Changing a minibinder against a bacterial ArsR family regulator

The target is a bacterial DNA-binding transcriptional regulator of the ArsR family.

Target sequence: MTPSLSAPTEVGGLHRCAEQGPEESRPAEARDRLLRAEEASRLADLFRLLGDPTRAQLLYALLESGELCVCDLASVVEVTDTAVSHALRLLRTAGIVTSRRSGRMIYYRLADAHVRMLLDLSREHLRHELPRHEHFTAYPVEGA

Starting binder: SAMERYLGMLERMMQKRERFSRTRSRMIRDAVRSGDREFAGALMAEARQHYALMLDFLTQARARVARAGSPAGVRHVDRLLRRLEALQ

Predicted starting complex, target first:
Amino acid sequence: MTPSLSAPTEVGGLHRCAEQGPEESRPAEARDRLLRAEEASRLADLFRLLGDPTRAQLLYALLESGELCVCDLASVVEVTDTAVSHALRLLRTAGIVTSRRSGRMIYYRLADAHVRMLLDLSREHLRHELPRHEHFTAYPVEGA
Amino acid sequence: SAMERYLGMLERMMQKRERFSRTRSRMIRDAVRSGDREFAGALMAEARQHYALMLDFLTQARARVARAGSPAGVRHVDRLLRRLEALQ
């Protein structure tokens, strides 16, 4: 396939800009630094895991308190112990939280420093947009 | 301004880091007093990782502020870096 130098063309359902000669360093630099497919998949899995309101509330409770047991988490988030246990199992399997036994109690905490930083930045982002959030309720936030 | 909002965000992130440091210090002391060396060690390792991440974050922020041509902004980030160092 020989690219046209005058305009982007579509080939086989793919959209592709025409080549612009030997000075295409921007695309080459982007390709050199492209997130690897495996890393992209792992990143997507992380965001899918964090994209649940109940799990988000549990994570922020742990962020603020440092360490909590299931009963305390259930009380704070106002959900059942069963829902908390299920969510914590998912988060622990992914390495986002860790647990320890102390006597008859099991305590949970955030174990991943990068996830902690992400949560802090995300909360700051929401606070940064508070003035716009008065208009955010005008967006369809489908509770369905 | 955009610079003021950015520096404010950095300030709030530093405040969150300082709260984390106080909580972790307490947990580490309690673990040491109880003889739970493995737990204390894990907490210290986690604190070191968080420190390194925050240091990298502020270092990159400093470069960004410098490129934007804000000497006052650079001084602000330098103060944040000194506060972070004090938590070591």

All structures and outcomes below come from a structural model, so they are plausible predictions that no experiment has checked.

1. R5L+E46L is inferior to the starting design by the score. In the binder's first helix, R5 only grazes target H128, while E46 in the second helix forms a salt bridge with target R109. Leucine cannot replace that charge pair, and the model finds no reliable placement for the candidate. The lost bridge is the likelier cause, though neither change is tested alone. The starting design stays as the baseline.

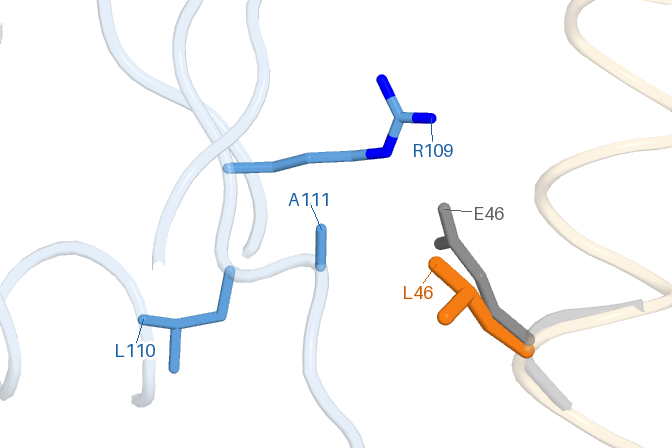
E46L near target R109, L110 and A111, overlaid on the earlier pose, with the old side chain gray, the new one orange and target residues blue. The close-ups each come from a single predicted structure, whose polar contacts are dashed; some don't hold up in repeat predictions, and the text doesn't count them.

2. R24Y+R67A is superior by the score and becomes the baseline. Binder R24, in the first helix, holds a positive charge close to target R109 and R116. Tyrosine removes that repulsion, lies against R116 and hydrogen bonds to it. Binder position 67, in the second helix, has no stable contact before or after, so I suspect the tyrosine matters more, although the pair cannot be separated.

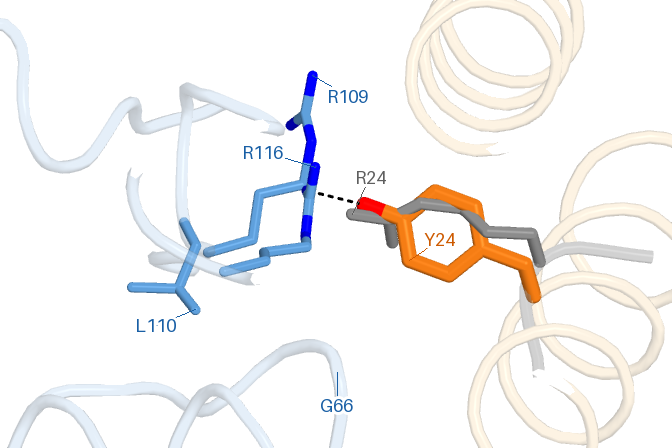
R24Y with target G66, R109, L110 and R116.

3. Y51H is superior by the score and is carried forward. Neither tyrosine nor histidine at this second-helix position makes lasting contact with the target. The change stands alone and so earns the credit, but the contacts do not explain why it helps.

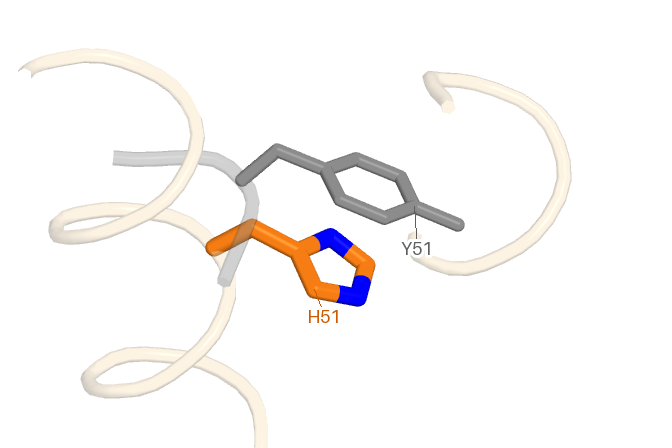
Y51H, with no target residue near enough to draw.

4. R19F is far inferior by the score and is dropped. Binder R19, in the first helix, forms a salt bridge with target E64. Phenylalanine offers that carboxylate neither a charge nor a hydrogen bond donor, and the candidate cannot be placed with confidence. Since nothing else changes, this is good evidence that the arginine matters, probably through that pairing.

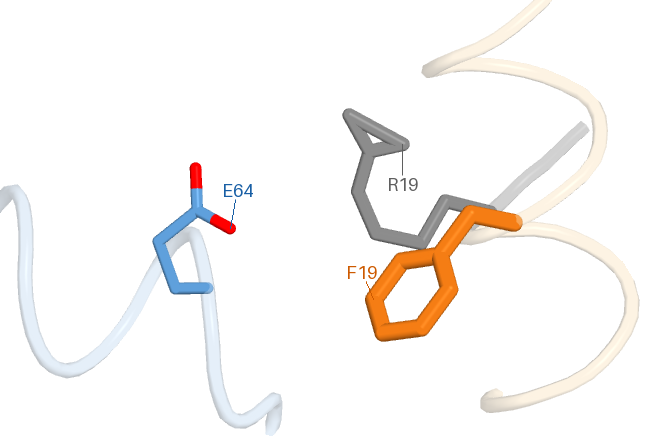
R19F beside target E64, overlaid on the earlier pose.

5. H50Y+L55H ties with the baseline by the score and is not kept. Both positions are in the binder's second helix. H50 rests on target A113 and R116; the longer tyrosine retains both, reaches target M117 and hydrogen bonds to target D120. Position 55 stays out of the interface. Either the extra contacts are worth little, or putting a polar histidine in place of L55 cancels their benefit.

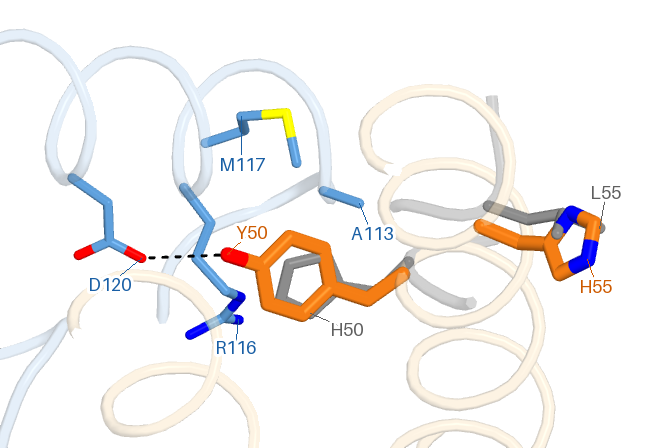
H50Y+L55H with target A113, R116, M117 and D120.

6. By the score, R5H+Q49H is inferior, so the baseline stands. Binder R5 has no consistent contact in this baseline, whereas H5 lies against target H128. In the second helix, H49 touches target A113 just as Q49 does. The binder also shifts, and its M54 meets target M117. The new contacts may come at the price of a poorer overall fit, but they do not show which change is responsible.

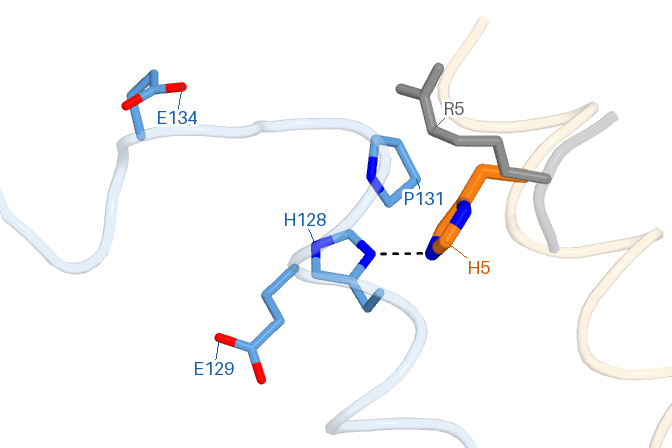
R5H with target H128, E129, P131 and E134.

7. E46D+R64W is inferior by the score and is set aside. Binder E46 pairs with target R109 and sits against target A111. Aspartate, one carbon shorter, instead forms a salt bridge with target R116 and a hydrogen bond to the backbone of target A113. Binder M13 and H50 gain contact with target M117, while binder K16 loses its packing against target E124. Keeping the negative charge may be insufficient without glutamate's reach. However, the bulky W64 in the second helix could also hurt, even though that position stays clear of the target.

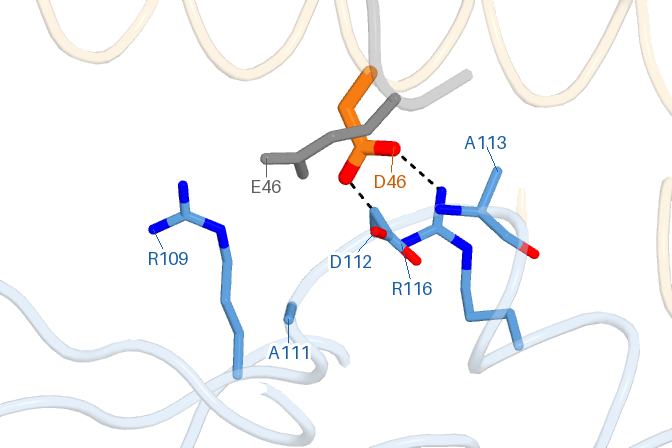
E46D with target R109, A111, D112, A113 and R116.

8. R5D+E46Q+Q49L is far inferior by the score, and the baseline holds. Binder R5 has no stable contact to lose. Glutamine preserves the length of E46 but removes the charge that pairs with target R109, and leucine takes away the amide of Q49, next to target A113. No dependable complex emerges. As in candidate 1, that fits a need for an acid at binder position 46, though the companion changes may contribute.

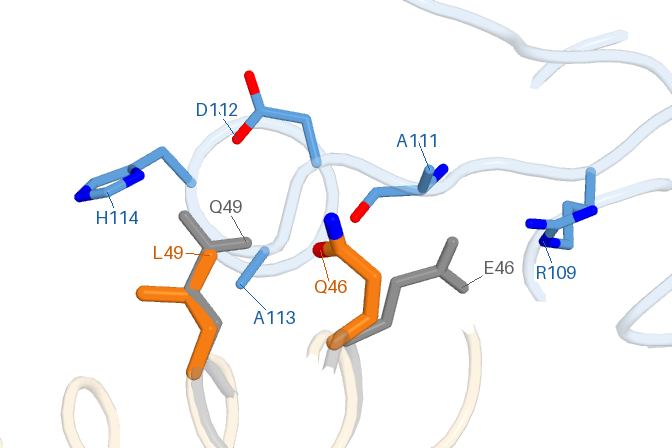
E46Q+Q49L with target R109, A111, D112, A113 and H114, overlaid on the earlier pose.

9. T23M+D36E is superior by the score, and both changes enter the baseline. In the binder's first helix, T23 only brushes target S65 and G66, whereas the longer methionine settles against them. In a binder loop, D36 hardly reaches target R100, but glutamate forms a salt bridge with it and a hydrogen bond to target S102. Each longer side chain appears to close a gap, and either or both could account for the gain.

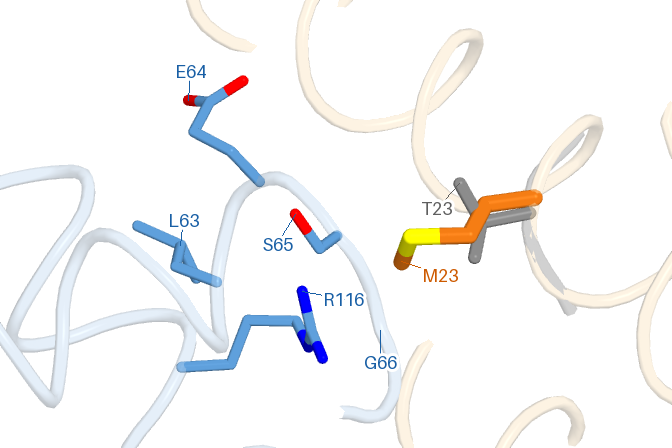
T23M with target L63, E64, S65, G66 and R116.

10. H50Y+L55H, now on the updated baseline, comes out about level by the score and is left behind. Binder Y50 again adds target M117 and a hydrogen bond to target D120 to the histidine's contacts with A113 and R116, and position 55 remains uninvolved. Binder F39 picks up target E67, while binder E46 loses target A111. On two backgrounds, then, a better-connected residue 50 brings no net benefit when paired with L55H.

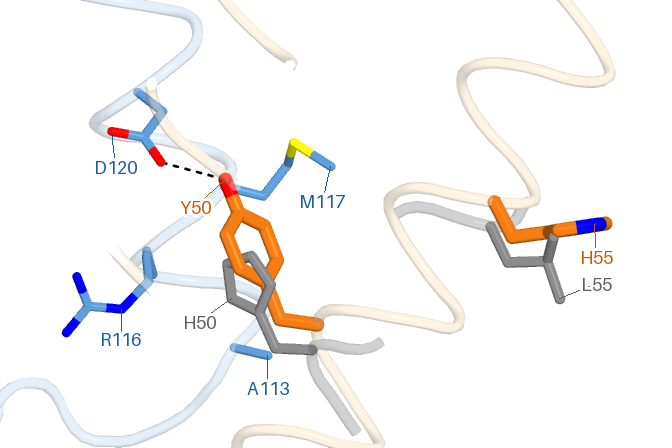
H50Y+L55H with target A113, R116, M117 and D120.

11. With E36K+E46T, the candidate is far inferior by the score and is discarded. Binder E36 engages target R100 and S102, and binder E46 engages target R109 and A111. Lysine puts a positive charge where R100 had an acidic partner, and threonine is too short and too neutral to replace the other glutamate. The model cannot settle on a placement, plausibly because both salt bridges to the target's strands are removed at once.

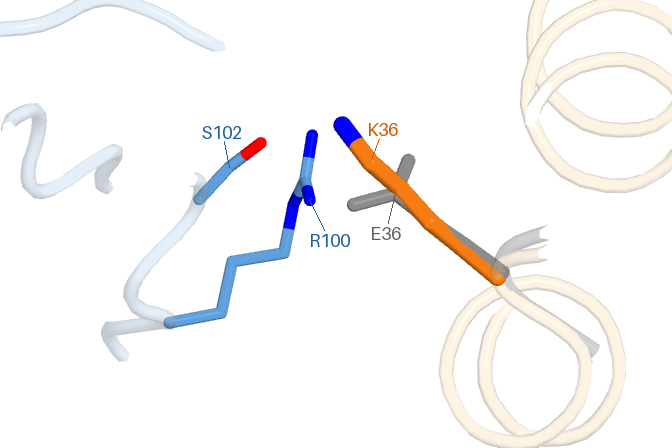
E36K near target R100 and S102, overlaid on the earlier pose.

12. F39H+E46D+H76F is inferior by the score and is not adopted. Binder F39, in the second helix, lies across target R100 and R109. Histidine keeps R100 and hydrogen bonds to it and to target E67, but no longer covers R109. Binder D46 bridges to target R109 and R116 while giving up A111. At target R116, binder Y24 gains a hydrogen bond and binder H50 loses its packing. Position 76, in the third helix, touches nothing consistently. Polar contacts may be a poor trade for the lost packing. Notably, D46 does reach R109 here, so a broken bridge cannot explain both aspartate results; the lost A111 contact is common to both.

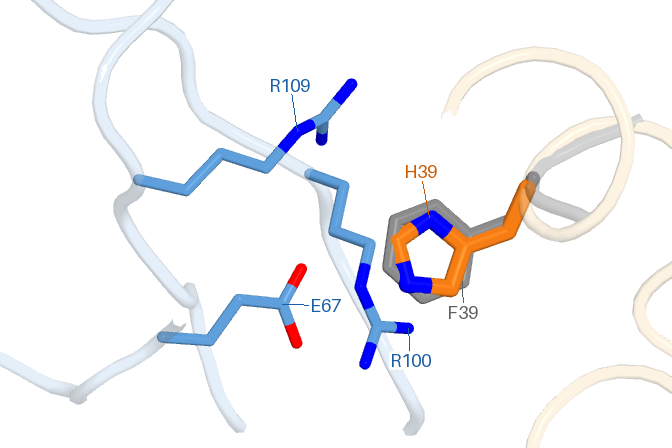
F39H with target E67, R100 and R109.

13. By the score, M23S+F39L+L43A is far inferior, leaving the baseline in place. All three changes shrink a binder side chain that touches the target: M23 on S65 and G66, F39 on R100 and R109, and the second helix's L43 on R109. No trustworthy placement remains. The combined loss of nonpolar surface is a reasonable explanation, since arginine's carbon chain and flat end group both make good packing partners.

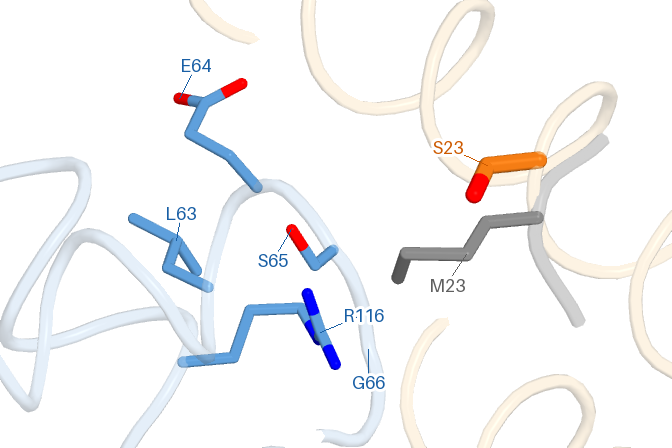
M23S with target L63, E64, S65, G66 and R116.

14. A2P+F20L is far inferior by the score and goes no further. Both changes are in the binder's first helix, where position 2 stays away from the target. L20 still touches target R116, as F20 does, but the binder moves and its Q49 loses target A113. An aromatic face may suit R116 better than a branched chain. Proline could also affect the start of the helix, so the cause is uncertain.

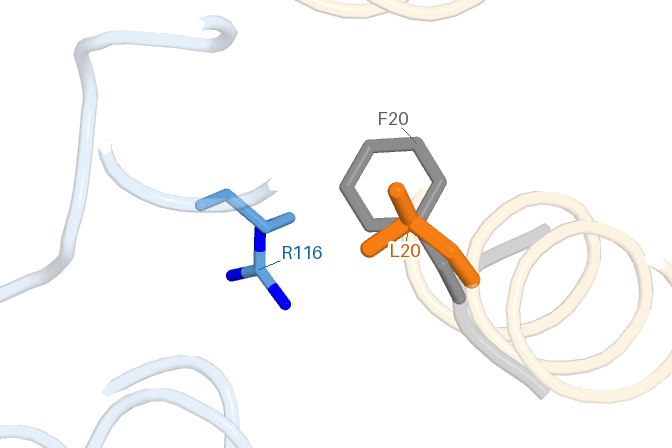
F20L beside target R116.

15. M9F+R17M+A47L is superior by the score and takes over as the baseline. In the first helix, binder M9 rests on target E124, and phenylalanine extends that contact to the hydrophobic target L121. Binder positions 17 and 47 have no stable target contact before or after. Elsewhere, binder E46 gains a backbone hydrogen bond with target R116, and binder M13 loses target E124. The ring is the most visible explanation, but the other two changes could help through the binder's own fold.

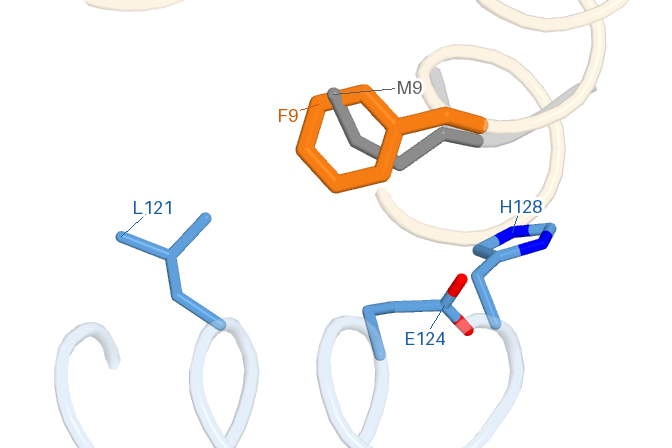
M9F with target L121, E124 and H128.

16. K16R+Q49V is inferior by the score and is not retained. Binder K16, in the first helix, lies along target D120 and E124, with a salt bridge to E124. Arginine bridges to target E64, D120 and E124, but also presses against the like-charged target R123. Binder Q49 touches target A113 and hydrogen bonds to its backbone; valine cannot make that bond and scarcely reaches A113. Binder M54 gains target M117. The repulsion, the lost hydrogen bond or both may outweigh the added salt bridges.

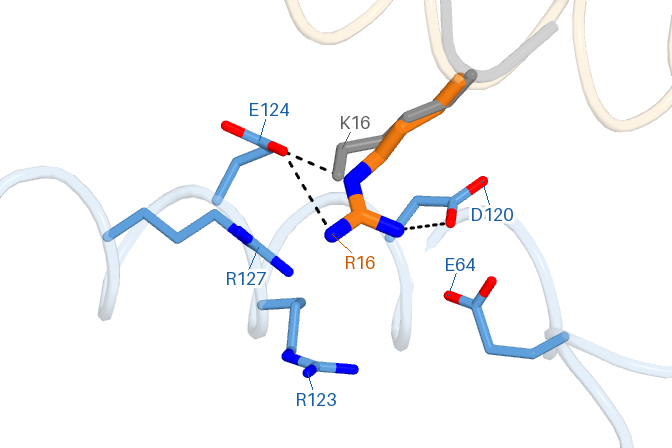
K16R with target E64, D120, R123, E124 and R127.

17. F9L+H50D+F57Q is far inferior by the score, so the baseline is unchanged. Binder F9 covers target L121 and E124, and F57, in the second helix, covers target M117 and L121. Binder H50 sits on target A113 and R116 and hydrogen bonds to the latter. With all three rings gone, the model gives no confident complex. Poorer coverage of the hydrophobic M117 and L121 is a likely factor, though no single change can be blamed.

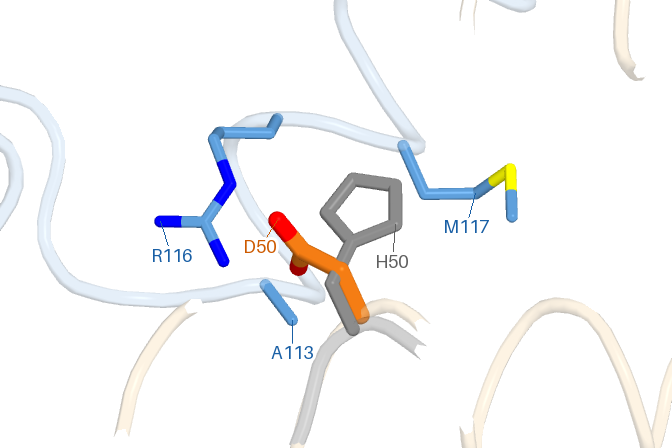
H50D with target A113, R116 and M117, overlaid on the earlier pose.

The best design overall is candidate 15, which carries M9F+R17M+T23M+R24Y+D36E+A47L+Y51H+R67A. It is far superior to the start by the score, and its interface is predicted with confidence.

Final binder: SAMERYLGFLERMMQKMERFSRMYSRMIRDAVRSGEREFAGALMAELRQHHALMLDFLTQARARVAAAGSPAGVRHVDRLLRRLEALQ

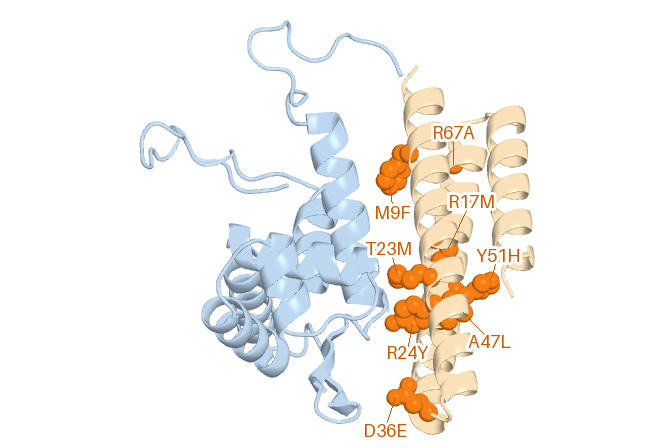
The final complex, with the target pale blue, the binder pale orange and side chains that differ from the start as orange spheres.

The predictions favor large nonpolar side chains along the target helix that runs through A113, M117 and L121, supplied by binder F9, M13, L53 and F57. Binder R12 and K16 pair with target E124, while Q49 and H50 hydrogen bond to the A113 backbone and R116, respectively. Arginine at binder position 19 is also favored, although its bridge to target E64 is not among the final model's listed contacts.

Around the target's arginines, the model prefers acids and aromatic rings: binder E36 for R100, E46 for R109, F39 across both, and F20 on R116. Methionine at binder position 23 reaches target S65 and G66. Tyrosine at 24 avoids the original charge clash, though it does not keep a steady contact in the final model.

The predictions argue against neutralizing or shortening the two glutamates, shrinking the packing residues, and bringing positive charge near target R100, R109, R116 or R123. Most of that evidence comes from combined changes, so it is firmer for groups of positions than for any one, and extra contacts alone do not reliably improve a candidate.